# Substitutions in an antibody Fv against acylphosphatase

Target acylphosphatase (its residues carry no prefix): MTNTEIKTYRLIIKGKVQNVGFRHWFSDLAISLGLNGYVQNKQSKDEVEAIVQGDMQSILSITEKSKTGPHLALVEGVIPSNIISNVKYSGFIVKYENN

Starting Fv (heavy chain H: and light chain L:, each numbered sequentially): VH: EVQLVQSGAEVKKPGESLKISCKGSGYDIANLYIGWVRQMPGKGLEWMGLINPEEGATEYSPSFQGQVTISADKSITTAYLQWSSLKASDTAMYYCARQKGYDDDSLDSWGQGTLVTVSS VL: DIVMTQTPLSSPVTLGQPASISCRSSQSFVKDTFLRYLSWLQQRPGQPPRLLIYEASKRASGVPDRFSGSGAGTDFTLKISRVEAEDVGVYYCMQTLDYPVTFGGGTKVEIK

Predicted structure:
């Protein structure tokens, strides 16, 4: 049975994941899965952070696919956290460097 | 080491209100969720809900949605579990437990429990 | 909701003998990324629960090495290699993958 309840997860993706097309790859996948949220590079050069909000199966799917990432990425780990937050995201965006 | 200290045992009558507390010490509250777990006499564990004290955001088990209120006061690192009108079926042990921040979603520290007895 | 089904309900064990407790989840923990959300709790008589095993197989601080956890997918096992008197209590598996957090029904370990 598909769970239609909205969940929010934070993903930390570690490895050679910046400057390899990761954020745009991730955003395209999130949009195709109907997920809302954002993805951004962390100050640590080996980390990308994403917030994904949507159904549980889509979150599990993008988490699993993030273990590989786009062709040029060398992903060393994906750390999901099931978070609670009052924030409701509309659409999925790529964030560029801390604003 | 994190410690969770709960308020003392309560003996109440049906229809009365009650608010019990769970105070944390020795940790960074910004990375901390506090959950509440019911254990009815002789029974297993039932998760009631969780609060993110930083935002006040809550998640309730469907079985407890609308039955209790979970709240927090981040300024004193304290979470609360509250009933507006107790029933005899609310007689149980109530535990708080924390979820450590990033990388660890386990309920890794537990309070000592608060026994609530509701009798007519 | 993810249902956690635990067997047996009661495990009377001769002191010094092994005990084995099974937990089956209604949702698969297929990849090691998601095993982080499977835990075991111990509740000794009259005490609050305590974390015993996290990430399916890792012992929490202060937990003796006679306790071990294993499993993947939907099937998980807690083993006590040589039961001691202090191991009497109720053991619960727990998932935190998705809300609501859910527990197994518990397995009472007792000396007989």
């Amino acid at each position: 049975m598909t769970n239609t309840e909205i969940k929010t997860y934070r993903l930390i993706i570690k490895g050679k994941v910046q400057n390899v097309g990761f954020r745009h790859w991730f955003s395209d996948l999130a949009i195709s899965l109907g997920l809302n949220g954002y993805v951004q590079n962390k100050q640590s050069k080996d980390e990308v952070e994403a917030i994904v909000q949507g159904d549980m199966q889509s979150i599990l799917s993008i988490t699993e696919k993030s273990k590989t990432g786009p062709h040029l990425a060398l992903v060393e780990g994906v750390i999901p956290s099931n978070i609670i937050s009052n924030v409701k995201y509309s659409g999925f965006i790529v964030k560029y460097e801390n604003n | 080491e994190v410690q969770l200290v709960q308020s003392g045992a309560e003996v109440k009558k049906p229809g009365e209100s009650l608010k019990i507390s769970c105070k944390g010490s020795g940790y960074d509250i910004a990375n901390l969720y506090i959950g509440w777990v019911r254990q009815m006499p002789g029974k297993g564990l039932e998760w009631m809900g969780l609060i993110n004290p930083e935002e006040g955001a809550t998640e309730y088990s469907p079985s407890f949605q609308g039955q209790v209120t979970i709240s927090a006061d981040k300024s004193i690192t304290t979470a609360y579990l509250q009933w507006s009108s107790l029933k005899a079926s609310d007689t149980a042990m109530y535990y708080c437990a924390r979820q450590k921040g990033y990388d660890d979603d386990s309920l890794d520290s537990w309070g000592q429990g608060t026994l609530v007895t509701v009798s007519s | 909701d993810i249902v956690m089904t635990q067997t047996p309900l009661s495990s009377p064990v001769t002191l010094g003998q092994p005990a084995s407790i099974s937990c089956r989840s209604s949702q698969s923990f297929v990849k090691d990324t998601f095993l982080r959300y499977l835990s075991w709790l111990q509740q000794r008589p009259g005490q609050p629960p305590r974390l015993l095993i996290y990430e399916a197989s890792k012992r929490a601080s202060g937990v003796p090495d006679r306790f071990s956890g294993s499993g993947a997918g939907t099937d998980f096992t807690l083993k006590i290699s040589r039961v001691e008197a202090e191991d009497v209590g109720v053991y619960y598996c727990m998932q935190t993958l998705d809300y609501p957090v859910t527990f197994g029904g518990g397995t009472k370990v007792e000396i007989k």

Every structure and outcome here comes from computational prediction, not from measurement.

## H:I51→F

H:I51, in CDR-H2, only grazes the target's I84. After H:I51→F, how well is the Fv expected to bind?

Probably far less well than the starting design, which remains the incumbent. The variant cannot be placed reliably on the target. Since the old contact is so slight, the bulky ring may act by distorting CDR-H2.

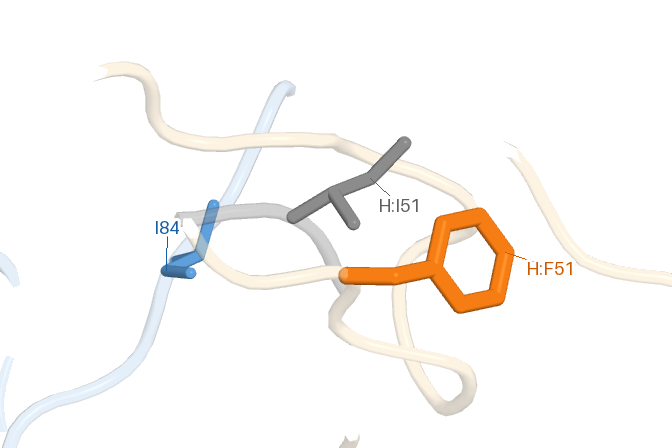
H:I51→F beside I84, with the old side chain gray, the new one orange and the target's residues blue. These views use one predicted model apiece and draw its polar contacts as dashes; the text counts only contacts that most of the models share.

## H:N52→D

H:N52, in CDR-H2, rests against I84 and hydrogen-bonds to its backbone. Does predicted binding survive H:N52→D intact?

Yes, roughly intact, and the incumbent stays. Aspartate still touches I84 but, lacking the amide donor, drops the hydrogen bond. H:E55 also loses its contacts with S85 and its bond to the N86 backbone, apparently at little cost.

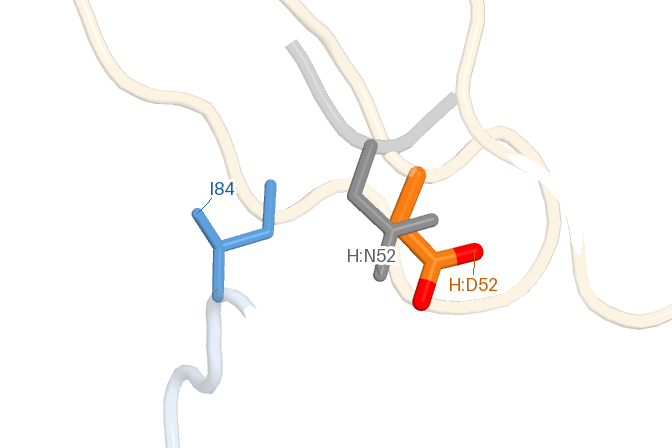
H:N52→D beside the target's I84.

## H:Y102→D

H:Y102, in CDR-H3, lies against R10 on a target strand. How does H:Y102→D alter modelled recognition of the target?

Recognition is essentially unchanged, so tyrosine stays. The R10 contact goes, while the backbones of H:D102 and H:G101 form hydrogen bonds to S81. The gain may offset the loss.

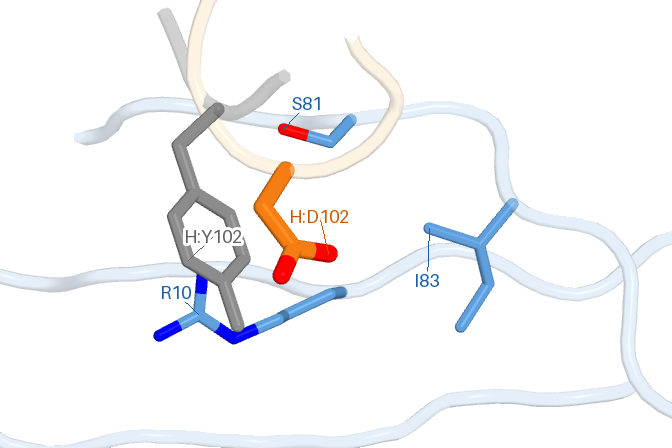
H:Y102→D with the target's R10, S81 and I83.

## L:R36→F

L:R36, in CDR-L1, leans on P80. Does L:R36→F make a better, worse or equivalent predicted binder?

About equivalent, and it is not kept. The ring settles on neighbouring I79, and L:K31 loses touch with E64. One nonpolar contact along this strand seems to stand in for another.

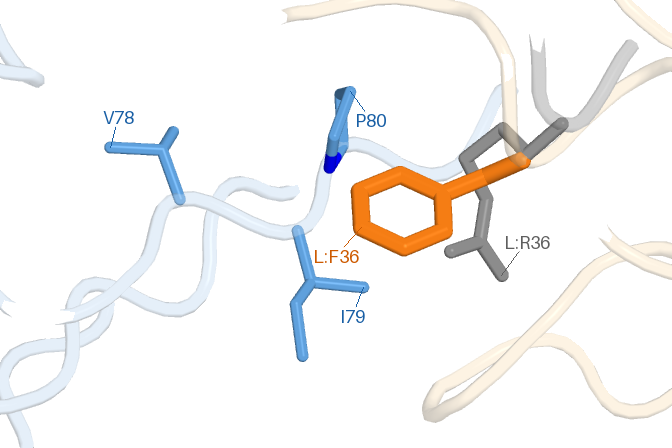
L:R36→F with the target's V78, I79 and P80.

## L:T33→A

L:T33, in CDR-L1, hydrogen-bonds to K67 and touches both K67 and P80. Does the L:T33→A variant enhance predicted binding?

No, it is about the same, and the incumbent holds. Alanine has no hydroxyl and hardly reaches K67, and L:Y99 loses its bond to the N82 backbone. The threonine's hydrogen bond therefore seems to contribute little.

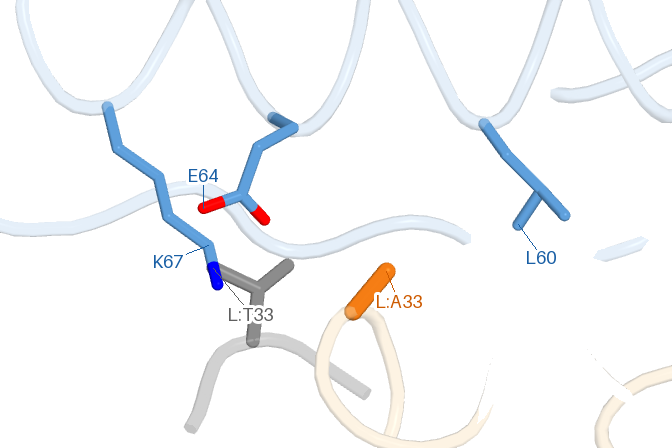
L:T33→A with the target's L60, E64 and K67, the old binder overlaid on the new pose.

## H:G101→V

H:G101, in CDR-H3, has no lasting contact with the target. After H:G101→V, how well is the Fv expected to bind?

Probably far better, and this variant becomes the incumbent. Valine packs against I83 and its backbone hydrogen-bonds to S81, although L:L97 slips off M56. The branched side chain plausibly covers a hydrophobic patch while steadying a loop that glycine leaves flexible.

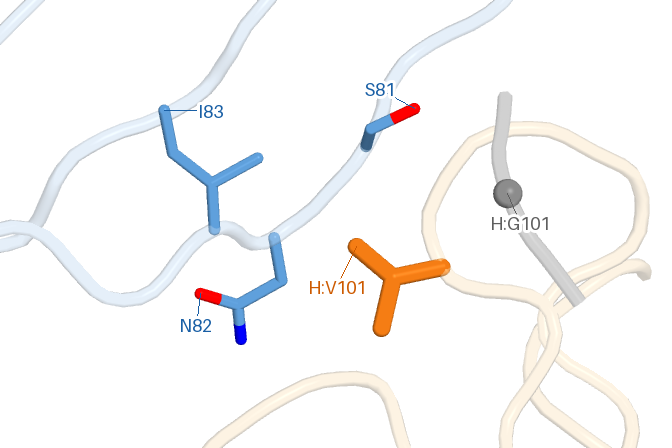
H:G101→V with the target's S81, N82 and I83, the old binder overlaid on the new pose.

## L:R36→Y

With H:V101 in place, L:R36 still rests on P80. Does predicted binding survive L:R36→Y intact?

No, it weakens sharply, and arginine stays. No dependable pose emerges, so contacts cannot explain the drop. Phenylalanine is tolerated in the starting design, which suggests that either the added hydroxyl or the changed background is responsible.

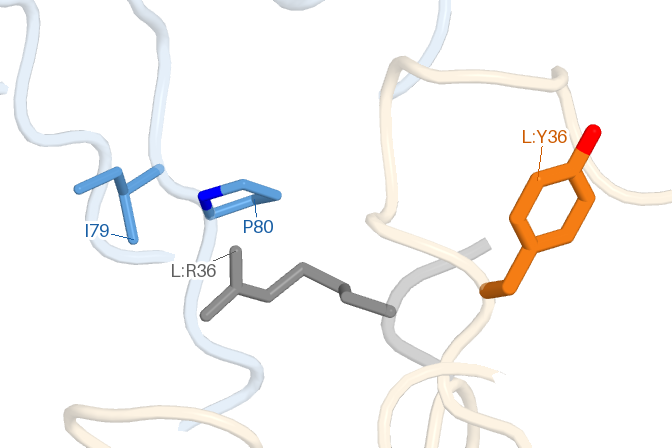
L:R36→Y with the target's I79 and P80.

## H:A57→D

H:A57, in CDR-H2, sits against I84 and S85 in a target loop. How does H:A57→D alter modelled recognition?

Recognition worsens greatly, and the incumbent stands. The variant has no trustworthy bound arrangement. A likely cause is the cost of stripping water from a carboxylate to seat it beside hydrophobic I84.

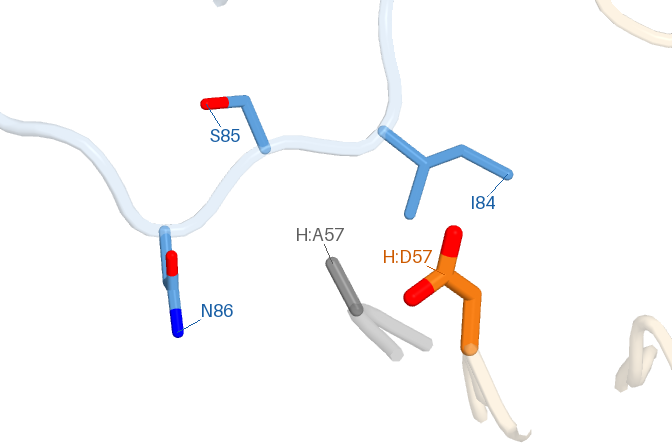
H:A57→D with the target's I84, S85 and N86.

## H:E55→L

H:E55, in CDR-H2, touches S85 and hydrogen-bonds to it and to the N86 backbone. Is H:E55→L predicted to give a better, worse or equivalent binder?

A far worse one, so glutamate stays. The position of the Fv on the target becomes uncertain. Leucine's side chain cannot hydrogen-bond, which may matter in this particular design, but without a reliable pose the cause remains open.

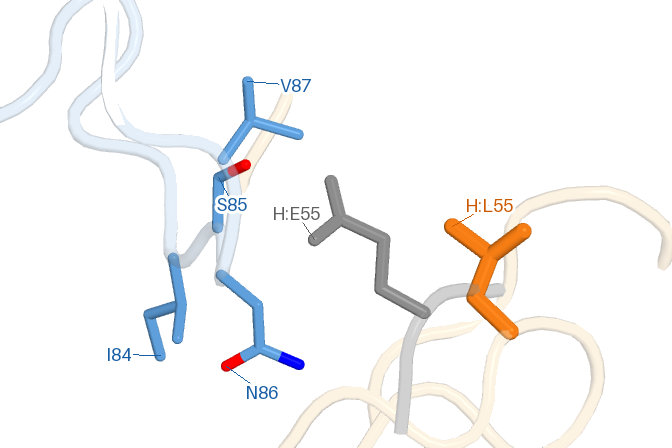
H:E55→L with the target's I84, S85, N86 and V87, the variant overlaid on the earlier design's pose.

## L:Y37→F

L:Y37, in CDR-L1, lies against P80 and hydrogen-bonds to its backbone. Does the L:Y37→F variant enhance predicted binding?

Yes, greatly, and the substitution joins H:V101 in the incumbent. The hydrogen bond is gone, but the ring now contacts Y9 as well as P80. The L:T96 backbone bonds to N82, and L:L97 regains M56. Removing the hydroxyl probably lets the ring sit more snugly and brings CDR-L3 closer.

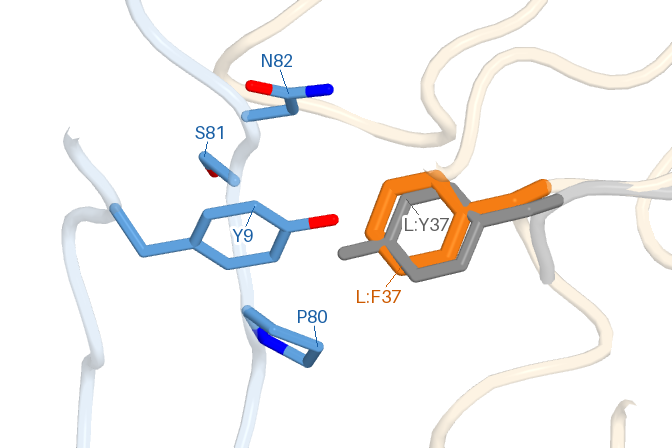
L:Y37→F with the target's Y9, P80, S81 and N82.

## L:V30→G

L:V30, in CDR-L1, makes no consistent contact with the target. After L:V30→G, how well is the Fv expected to bind?

Probably better than before, and the substitution is carried forward. Glycine makes no steady contact either, but L:D32 gains a salt bridge to K67 as L:K31 leaves E64. Added backbone freedom may let the loop turn its aspartate toward the target helix.

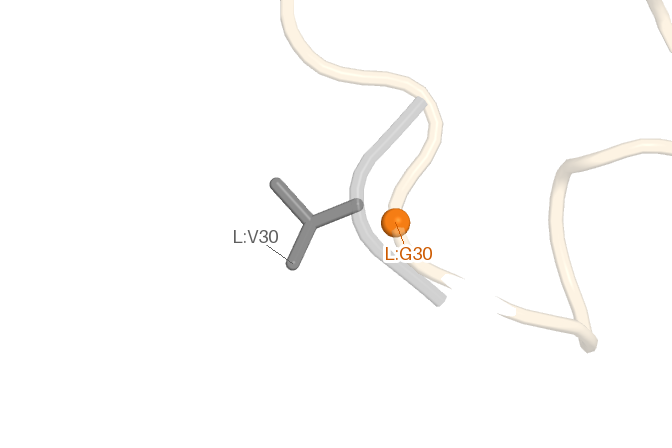
L:V30→G, with no target residue near enough to be drawn.

## L:D32→E

L:D32, in CDR-L1, now pairs with the positive charge of K67. Does predicted binding survive L:D32→E intact?

Yes, at about the same level, and the incumbent is retained. Glutamate forms the same salt bridge, so this contact appears to accept either length of acidic side chain.

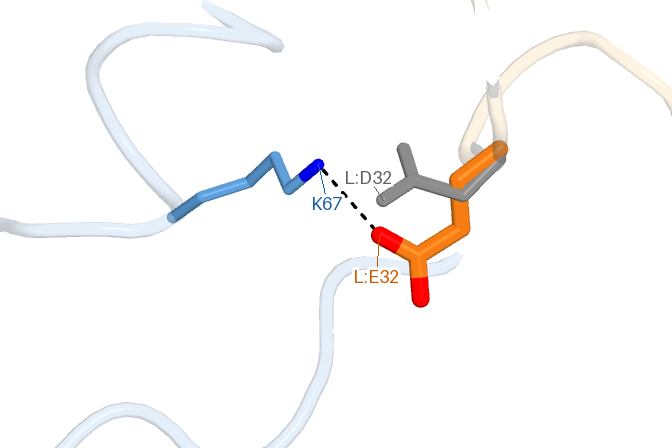
L:D32→E beside the target's K67.

## H:A57→V

The methyl group of H:A57 still meets I84 and S85. How does H:A57→V alter modelled recognition?

Recognition hardly changes, and alanine stays. Valine keeps these contacts and reaches N86, while L:D98 gains packing against K7. However, H:N52 loses its bond to I84 and H:E55 lets go of S85. Modest bulk seems acceptable, pointing to charge as the trouble with aspartate, though the backgrounds differ.

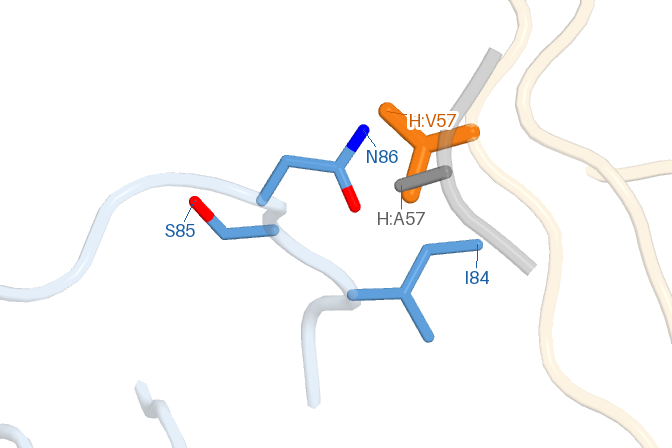
H:A57→V with the target's I84, S85 and N86.

## H:E55→H

In the incumbent, H:E55 touches S85, hydrogen-bonds to S85 and the N86 backbone, and also bonds to N86 through its own backbone. Is the H:E55→H variant a better, worse or equivalent predicted binder?

Roughly equivalent, and it is not adopted. Histidine retains only the bond from its own backbone, and H:N52 loses its bond to I84. The glutamate side chain looks dispensable in this design.

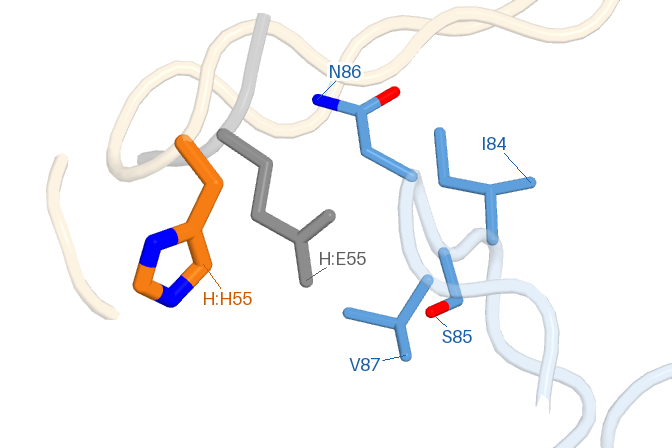
H:E55→H with the target's I84, S85, N86 and V87.

## L:R36→Y alongside L:G30 and L:F37

L:R36 now hydrogen-bonds to the backbone of P80 as well as resting on that residue. Does L:R36→Y enhance predicted binding in this setting?

No, it reduces it, and the incumbent holds. Tyrosine lies on I79 instead, while L:F34 loses P80 and H:L50 loses I84. Phenylalanine makes the same shift harmlessly in the starting design, so the penalty may reflect the hydroxyl or the fuller grip on P80 now given up.

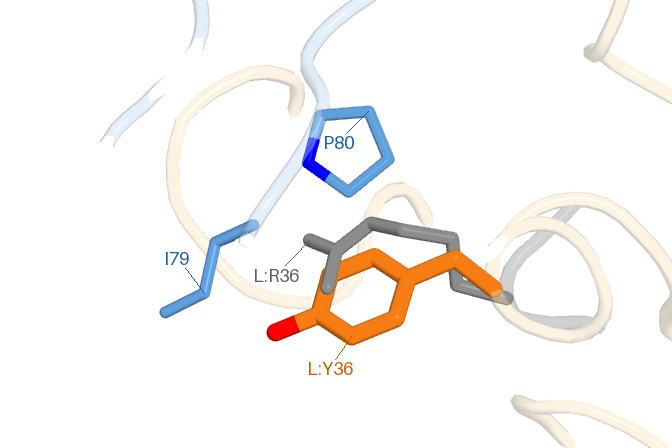
L:R36→Y beside the target's I79 and P80.

## H:E55→D

H:E55 reaches S85 and N86, and H:E55→D keeps its charge on a shorter side chain. How well is this variant expected to bind?

Probably about as well as the incumbent, which stays. Only the bond from its backbone to N86 persists, H:N52 loses its bond to I84, and L:D98 gains packing against K7. Charge alone apparently does not preserve the S85 contact.

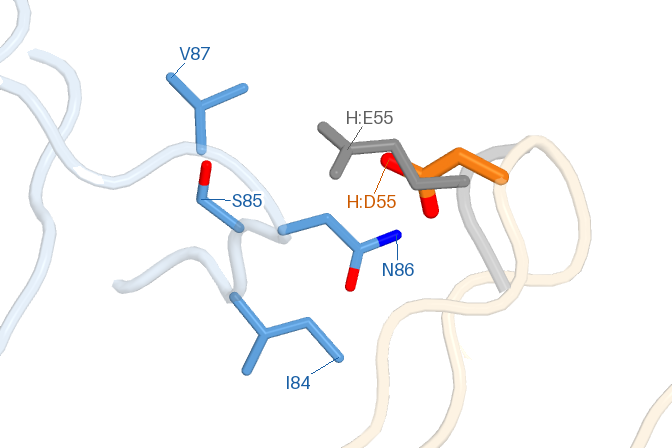
H:E55→D with the target's I84, S85, N86 and V87.

## L:D98→Q

L:D98, in CDR-L3, forms a salt bridge with K7 and touches M56. Does predicted binding survive L:D98→Q intact?

Yes, essentially intact, with no change of incumbent. Neutral glutamine keeps M56 but gives up the salt bridge, and the H:N52 bond to I84 also goes. Water may compete for these charges, leaving the pair little net value.

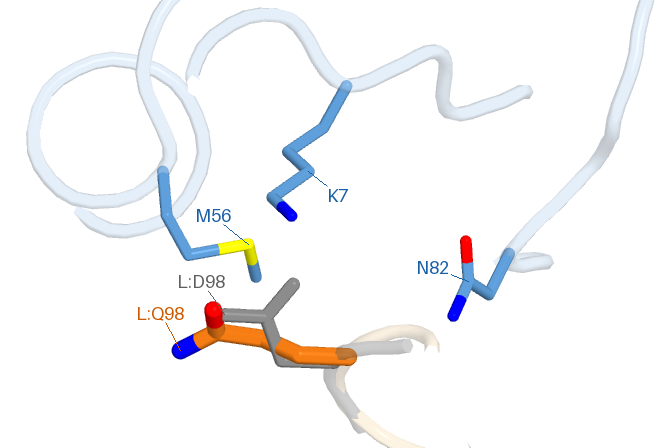
L:D98→Q with the target's K7, M56 and N82.

## H:E55→L alongside L:G30 and L:F37

H:E55 still touches S85 and hydrogen-bonds to S85 and N86. How does H:E55→L alter modelled recognition with the altered light chain?

Recognition is about unchanged, and glutamate stays. Like histidine and aspartate, leucine keeps the bond from its backbone to N86, while H:N52 loses its bond to I84. The contrast with its earlier large penalty suggests that better light-chain contacts make this edge of the interface less critical.

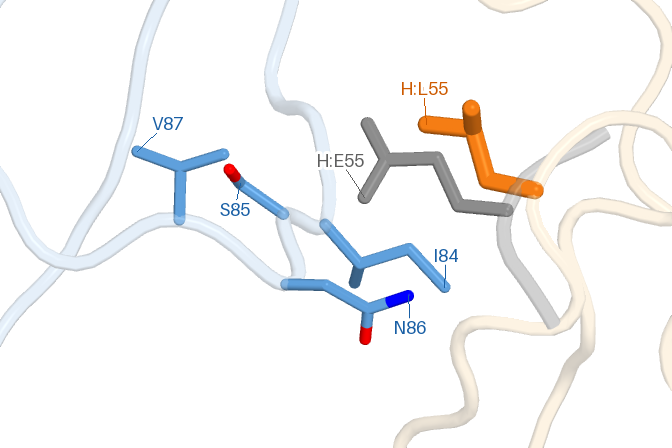
H:E55→L beside the target's I84, S85, N86 and V87.

## H:G101→V/L:V30→G/L:Y37→F

The best design overall carries H:G101→V/L:V30→G/L:Y37→F. It is predicted to bind far better than the starting Fv, with a confidently modelled interface.

Its sequence: VH: EVQLVQSGAEVKKPGESLKISCKGSGYDIANLYIGWVRQMPGKGLEWMGLINPEEGATEYSPSFQGQVTISADKSITTAYLQWSSLKASDTAMYYCARQKVYDDDSLDSWGQGTLVTVSS VL: DIVMTQTPLSSPVTLGQPASISCRSSQSFGKDTFLRFLSWLQQRPGQPPRLLIYEASKRASGVPDRFSGSGAGTDFTLKISRVEAEDVGVYYCMQTLDYPVTFGGGTKVEIK

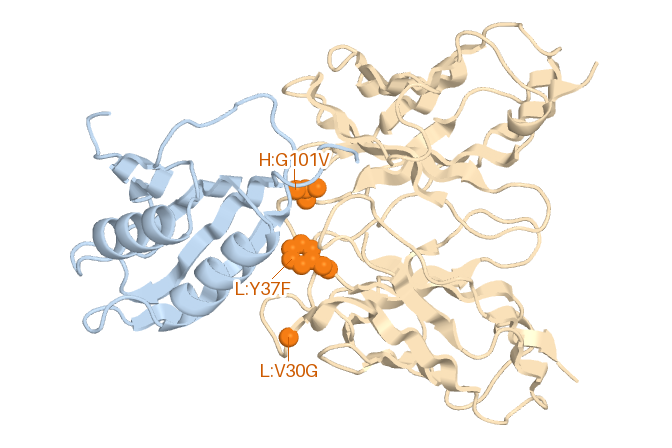
The whole final complex, with the target pale blue, the binder pale orange and the side chains that differ from the start as orange spheres.

## What this acylphosphatase wants from a binder

The predictions favor nonpolar packing and backbone hydrogen bonds along the target's P80 to I84. The largest gains come from valine at H:101, against I83, and phenylalanine at L:37, against Y9 and P80. Aromatic H:Y33 and L:Y99 cover I84, L:F34 meets L60, T63 and P80, and L:L97 meets M56, although no variant tests these residues.

In CDR-L1, the predictions also favor glycine at L:30 and keeping arginine at L:36, with either acidic residue at L:32 facing K67. H:57 suits a small nonpolar side chain, alanine or valine. The polar side-chain contacts of H:E55 and L:D98 appear individually optional in the best design.

The substitutions to avoid are phenylalanine at H:51, aspartate at H:57 and tyrosine at L:36. Leucine at H:55 calls for caution, since it is predicted to be harmless with L:G30 and L:F37 present but very costly without them.